# Designing a minibinder against a Sphingobacterium plasmid mobilization protein

The binder covered a long, mostly helical face of a plasmid mobilization protein from Sphingobacterium. Aliphatic and aromatic side chains ran along this surface, flanked by polar and charged ones, with the target's C-terminal tail at one end. The 72-residue minibinder met it mainly through its third helix.

Target sequence: MKDQLKKNKQTNILIRLTIEEKKMIQHFAKSEGSSTTDYLLSLGLKKVIISNRIEYLNDLRNYNFEISKIGNNINQLAKHVNQARKLKTIDSGSINVFEILMKEYLKNLAQANLFLKKVYSCFSKSI

Starting binder: MNKKEVKKEKKKIKKEIKKLPKEDQEFQEKYLEKVDEIEKKKPENVEAVLMILTIQTKVLKKESKLRKALNQ

Structure prediction before any mutation:
Amino acid sequence: MKDQLKKNKQTNILIRLTIEEKKMIQHFAKSEGSSTTDYLLSLGLKKVIISNRIEYLNDLRNYNFEISKIGNNINQLAKHVNQARKLKTIDSGSINVFEILMKEYLKNLAQANLFLKKVYSCFSKSI
Amino acid sequence: MNKKEVKKEKKKIKKEIKKLPKEDQEFQEKYLEKVDEIEKKKPENVEAVLMILTIQTKVLKKESKLRKALNQ
């Protein structure tokens, strides 16, 4: 996956440095066999990724909470439909509307599962 | 997250995995087993991975309940 690091660059960041700062950064990049640009990108992108890990955990906690709330609604809906079918106290049109809603929830859950597989892969990959 | 907390969360997830259909249990158990490797190689990612598995197991359980209700 090394080719993923060599995408087309479409923009820049301008950094003003002292002459000494420039020389030191160029020296450190050269000692690692890197261009100055790749050296700075490696440091900046790695630091941003590490510092944002807590924000990702907060986003996951919020997502977990929303999934739990949706799940409670789904349980109640499924329970009511099953009871209504057994007792035949609700017409077929209303049952059809409930089934359409349940199928939409299934579609949303399948999308959530695909998303979670991708995020799991991101956090589980070896360097 | 310390090793004691990781072990506790893994037990909780394993309990919830057992409530899934057998096909889903097999896949989720493989994901859970990989946490041991992640704990060694990328310990900073363990909490996120455990939370992802918790959420994913909830999603699969809800999916199973909906499928049963639709088939009745």

Structures and outcomes alike were computed, so each verdict reflects how a predicted interface scored and not a laboratory measurement. In each round a script made substitutions in the parent, meaning the best design up to that point. Residues below belong to the binder unless assigned to the target.

## Round 1: Tyr31Phe

Tyr31, in the second helix, rested against target Tyr120 and hydrogen-bonded to it through its own backbone. With phenylalanine there, computed binding fell sharply, and the parent was kept. The variant could not be placed reliably on the target. Only a hydroxyl had been removed, and the parent's contacts did not explain so large an effect.

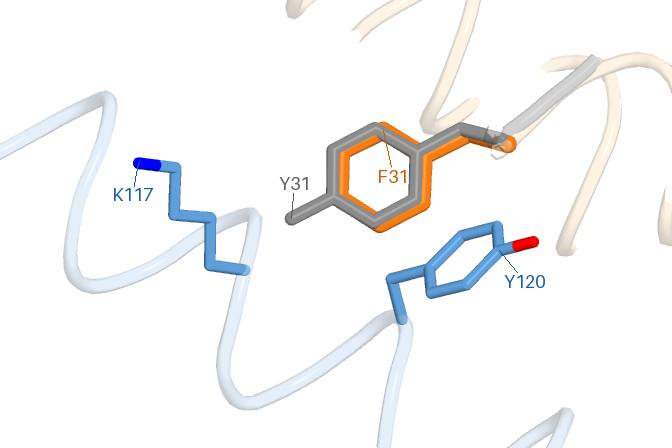
Tyr31Phe beside target Lys117 and Tyr120, with the old side chain in gray, the new one in orange and target residues in blue. Only one of the repeated predictions is pictured each time, with dashes for its possible hydrogen bonds; a bond that most other predictions lack is treated as absent in the text.

## Round 2: Lys42Asn/Met51Glu

Lys42, in the loop before the third helix, touched target Lys125 and Ile127 and bonded to the former's backbone, while Met51 lay against target Leu60 and Arg61. The pair was predicted to impair binding severely and was dropped. No dependable model of the complex emerged. A carboxylate beside a leucine may have been costly, as may the shorter reach of asparagine.

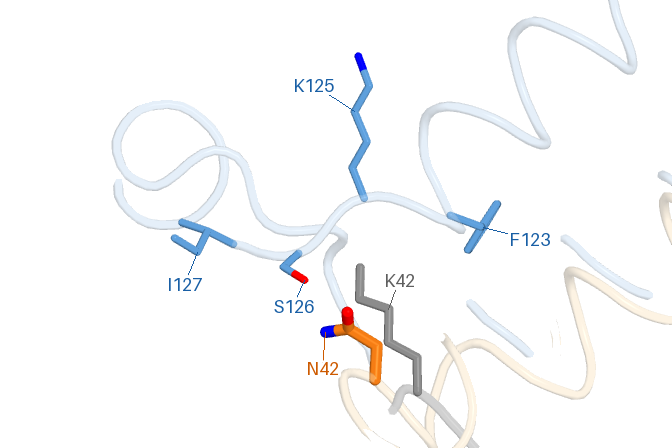
Lys42Asn with target Phe123, Lys125, Ser126 and Ile127.

## Round 3: Asn45Glu/Gln72Ala

Asn45, early in the third helix, sat against target Phe123 and hydrogen-bonded to its backbone. The terminal Gln72 only grazed target Asn82 and Arg85. By the score, this variant was far inferior to the parent. Its placement was uncertain, but glutamate lacks asparagine's side-chain hydrogen-bond donor, which could have mattered. An effect of Gln72Ala could not be excluded.

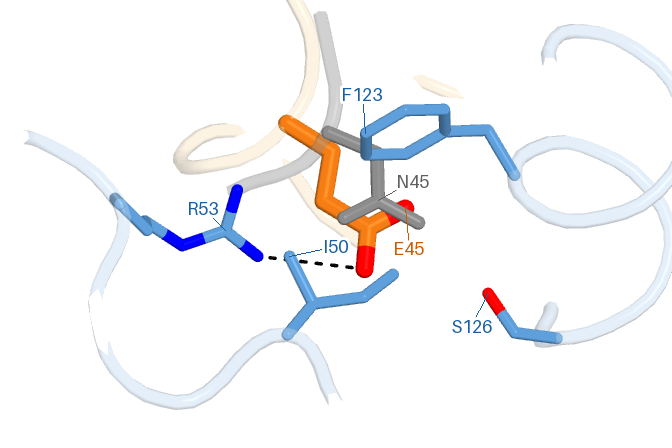
Asn45Glu among target Ile50, Arg53, Phe123 and Ser126.

## Round 4: Ile55Thr

Midway along the third helix, Ile55 nestled among target Leu60, Tyr63, Asn64 and Leu116. Computed binding dropped steeply with threonine, so isoleucine stayed. There was no trustworthy structure to inspect, though a smaller, more polar side chain plausibly filled this largely nonpolar site less well in this parent.

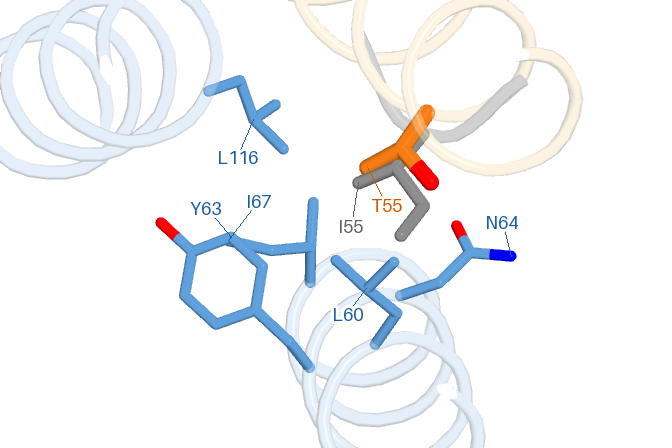
Ile55Thr surrounded by target Leu60, Tyr63, Asn64, Ile67 and Leu116.

## Round 5: Glu44His/Ala48Ser

At the start of the third helix, Glu44 leaned on target Arg53 and bonded to it through the binder backbone. Ala48, a turn later, touched target Phe123. The variant scored as inferior and was set aside. Both new residues kept those contacts, leaving the cause unclear. Losing a negative charge near arginine or adding a hydroxyl beside an aromatic ring might have contributed.

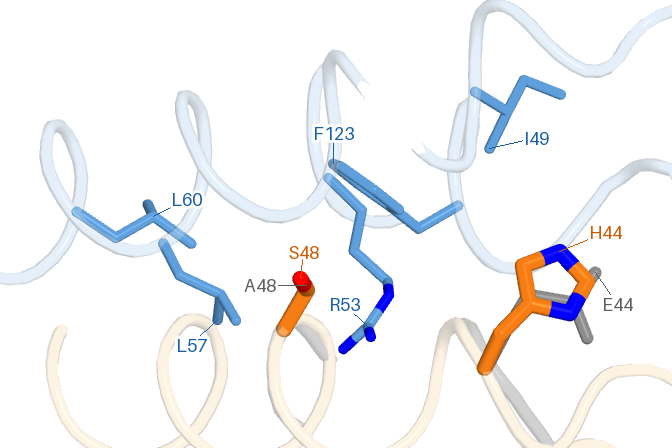
Glu44His/Ala48Ser with target Ile49, Arg53, Leu57, Leu60 and Phe123.

## Round 6: Lys34Tyr/Leu70Lys

Lys34, in the second helix, brushed target Tyr120 and Ser124. Leu70, near the binder's C-terminus, lay across target Glu99, Met102, Lys103 and Leu106. Together the substitutions were predicted to impair binding greatly, and neither was kept. The complex could not be modelled with confidence. Replacing a well-packed leucine with a charged residue seemed the likelier cause, although it was not tested alone.

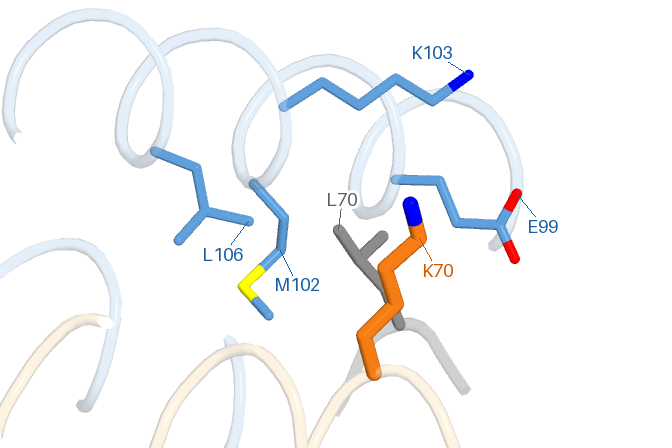
Leu70Lys facing target Glu99, Met102, Lys103 and Leu106.

## Round 7: Glu47Lys/Arg67Leu

On the third helix, Glu47 formed a salt bridge with target Arg61 and touched target Leu57, while Arg67 met target Leu106. Computed binding went down, and the parent stood. Both leucine contacts survived, but the salt bridge was gone and, among other shifts, Leu66 lost touch with target Ile74 and Met102. A positive charge facing target Arg61 was a plausible liability.

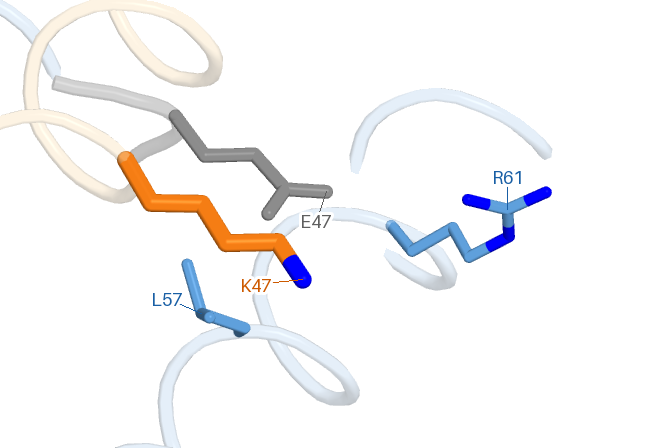
Glu47Lys opposite target Leu57 and Arg61.

## Round 8: Tyr31Phe/Lys62Glu

Tyr31 adjoined target Tyr120, and Lys62 stretched from the third helix over target Ile67, Gly71 and Leu109. This combination was inferior by the score and was discarded. Phe31 retained tyrosine's contacts. Glu62 stayed on target Gly71 and bonded to target Asn75 but left the two aliphatic residues, suggesting a loss of useful nonpolar packing. The contacts did not show why the pair fared less badly than Tyr31Phe alone.

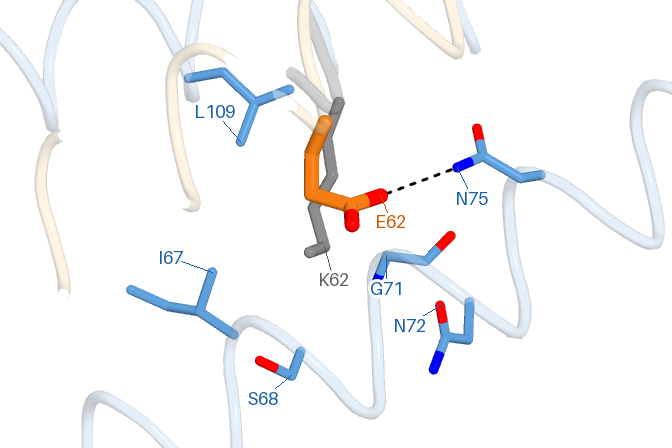
Lys62Glu near target Ile67, Gly71, Asn75 and Leu109.

## Round 9: Glu47Asp/Ile55Arg

Glu47 paired with target Arg61, and Ile55 occupied the site lined by target Leu60, Tyr63, Asn64 and Leu116. A large fall in computed binding left the parent in place. No reliable arrangement was predicted. Arginine was probably too long and too charged for that site, and the shorter aspartate may also have strained the salt bridge.

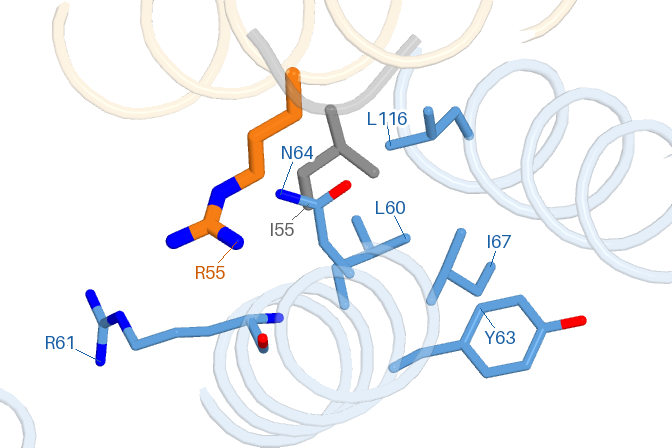
Ile55Arg amid target Leu60, Arg61, Tyr63, Asn64, Ile67 and Leu116.

## Round 10: Glu47Ile/Ile52Tyr

Glu47 supplied the salt bridge to target Arg61, while Ile52 pointed into a hydrophobic cluster of target Leu60, Leu116, Val119, Tyr120 and Phe123. The score rated the variant far inferior, and it went no further. Its position on the target was unresolved. Tyrosine may have crowded the cluster, and isoleucine at position 47 could not form a salt bridge.

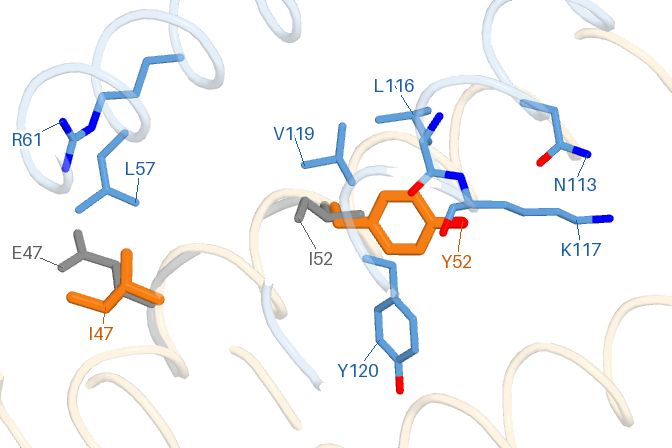
Glu47Ile/Ile52Tyr laid onto the parent's pose, with target Leu57, Arg61, Leu116, Val119 and Tyr120.

## Round 11: Asn45Ser

Asn45 both touched target Phe123 and bonded to its backbone. Serine was predicted to impair binding, so asparagine remained. Ser45 still touched that phenylalanine but lost the hydrogen bond, while Lys42 gained one to the same residue's backbone. Serine was probably too short to stand in for the amide.

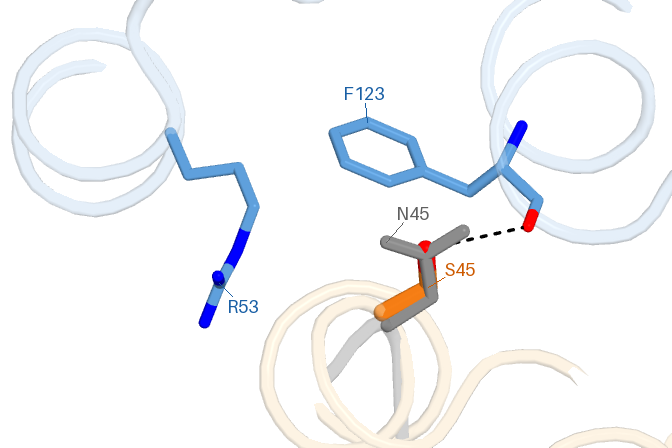
Asn45Ser beside target Arg53 and Phe123.

## Round 12: Asn45Lys/Leu53Gly

Asn45 engaged the backbone of target Phe123, and Leu53, two turns along, lay against target Tyr120. Computed binding went down heavily, and the pair was rejected. With no credible complex, the reasons were conjectural: lysine may not have reproduced the amide's bond, while glycine removed a nonpolar side chain and could have loosened the helix.

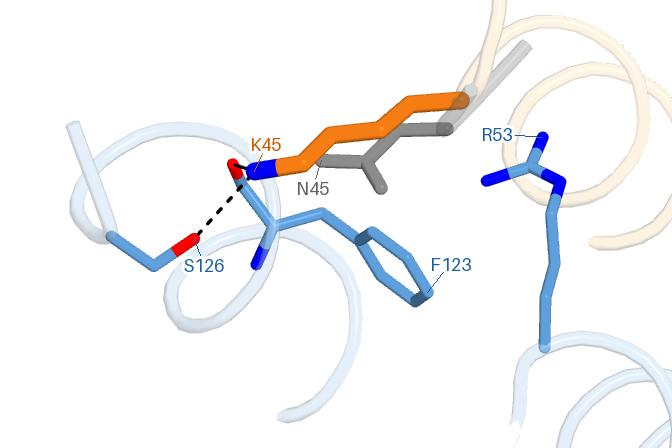
Asn45Lys with target Arg53, Phe123 and Ser126.

## Round 13: Ala69Leu

Late in the third helix, Ala69 touched target Ala78, and its backbone bonded to target Arg85. Leucine was predicted to improve binding, and this design became the parent. Leu69 kept the alanine contact and also reached target Met102. The added hydrophobic packing apparently outweighed the loss of that backbone bond and of another between Lys58 and target Ser68.

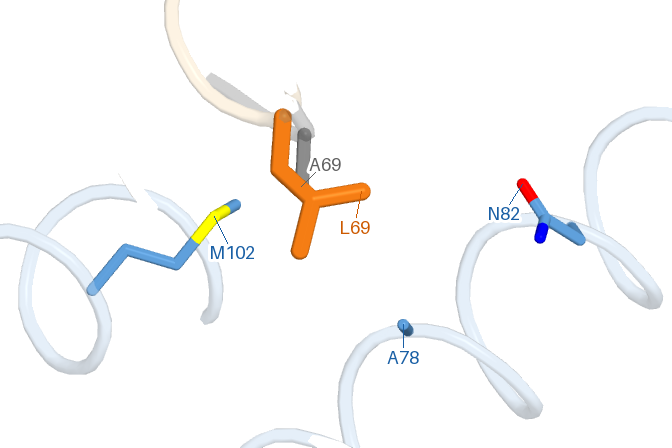
Ala69Leu next to target Ala78, Asn82 and Met102.

## Round 14: Ile52Thr/Ile55Thr

Both isoleucines contacted target Leu60 and Leu116, with Ile52 also meeting target Val119, Tyr120 and Phe123, and Ile55 meeting target Asn64. Computed binding was essentially unchanged, and the parent was retained. Thr52 made less nonpolar contact but hydrogen-bonded to target Tyr56, while Thr55 kept its packing and bonded to target Asn64. These bonds may have offset the lost hydrophobic surface. The contrast with round 4 suggested that the cost of Thr55 depended on the surrounding sequence.

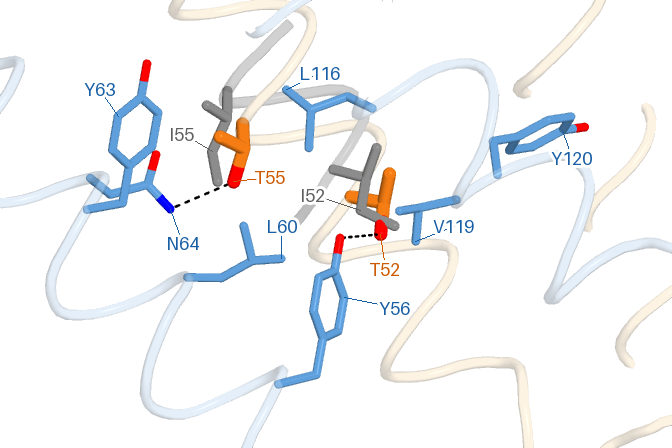
Ile52Thr/Ile55Thr with target Tyr56, Leu60, Tyr63, Asn64, Leu116, Val119 and Tyr120.

## Round 15: Tyr31Phe/Lys62Tyr

Tyr31 rested on target Tyr120, and in this parent Lys62 spanned target Ile67, Gly71, Ile74 and Leu109. The variant was superior by the score, and both substitutions were carried forward. Phe31 preserved the old contacts, Tyr62 covered target Ile67, Gly71 and Ile74, and Lys58 regained its bond to target Ser68. A glycine leaves a shallow hollow on a helix, which may have suited the aromatic ring, but Lys62Tyr was never tested alone.

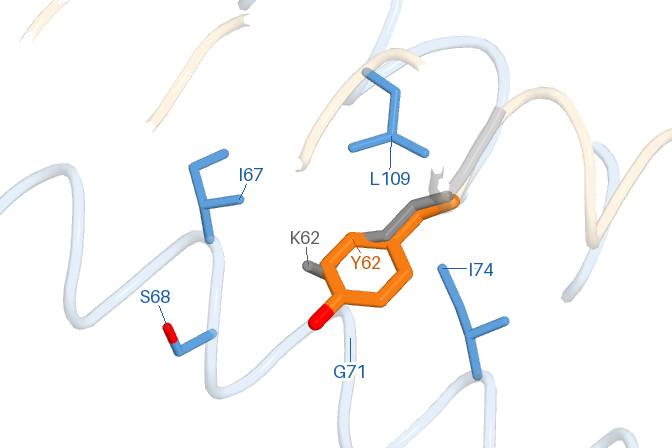
Lys62Tyr with target Ile67, Ser68, Gly71, Ile74 and Leu109.

## Round 16: Glu44Arg/Met51Leu

Glu44 lay against target Arg53, and Met51 against target Leu60 and Arg61. Computed binding went up, and the pair was adopted. Arg44 switched to target Gly33, touching this loop residue and bonding to its backbone. Leu51 kept methionine's partners and added target Asn64. The new hydrogen bond, the broader packing or both could have accounted for the gain.

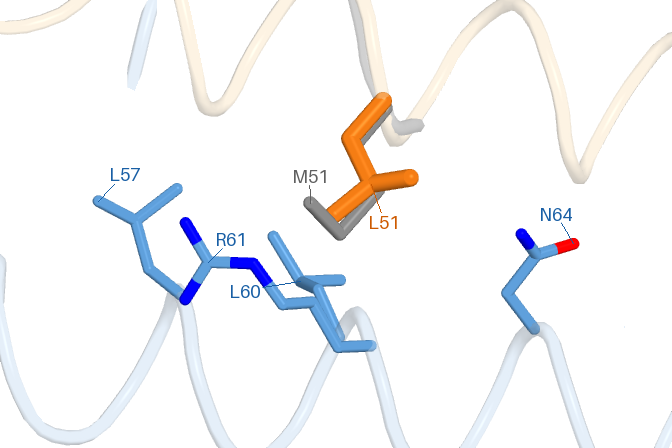
Met51Leu beside target Leu57, Leu60, Arg61 and Asn64.

## The resulting design and the target's preferences

The best design came from round 16 and carried Tyr31Phe/Glu44Arg/Met51Leu/Lys62Tyr/Ala69Leu. It was far superior to the starting binder by the score, and its interface was predicted with confidence.

Final binder: MNKKEVKKEKKKIKKEIKKLPKEDQEFQEKFLEKVDEIEKKKPRNVEAVLLILTIQTKVLKYESKLRKLLNQ

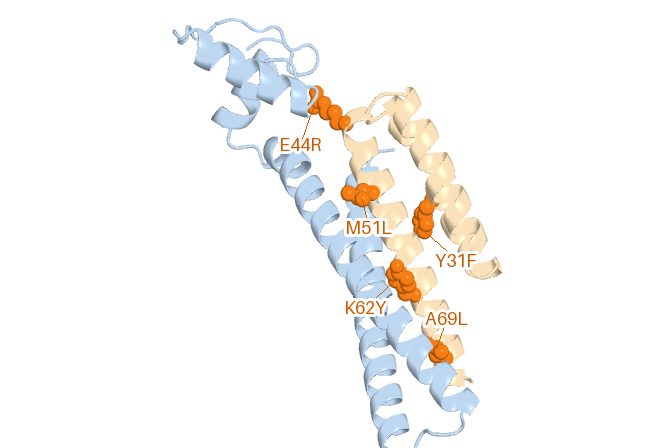
The whole final complex, with the target in pale blue, the binder in pale orange and side chains that differ from the start as orange spheres.

The predictions favored a long hydrophobic stripe on the binder's third helix. At its center, Ile52 and Ile55 faced target Leu60 and Leu116, while Ala48, Val49 and Leu53 covered the patch around target Tyr120 and Phe123. Leu66, Leu69 and Leu70 gathered around target Met102, and leucine at 69 was the only gain traced to a single substitution. Tyrosine at 62 was favored together with phenylalanine at 31, and leucine at 51 together with arginine at 44. Among the polar contacts, the predictions supported keeping asparagine at 45 for the backbone of target Phe123 and, on evidence from paired substitutions only, glutamate at 47 for target Arg61.

The predictions argued against new charges at 51, 55 or 70, glutamate at 62, a bulky ring at 52 and glycine at 53, though each was tried alongside another substitution. Phenylalanine at 31 and threonine at 55 were best avoided as lone changes to the starting binder: each sharply lowered computed binding by itself and was tolerated only in certain combinations.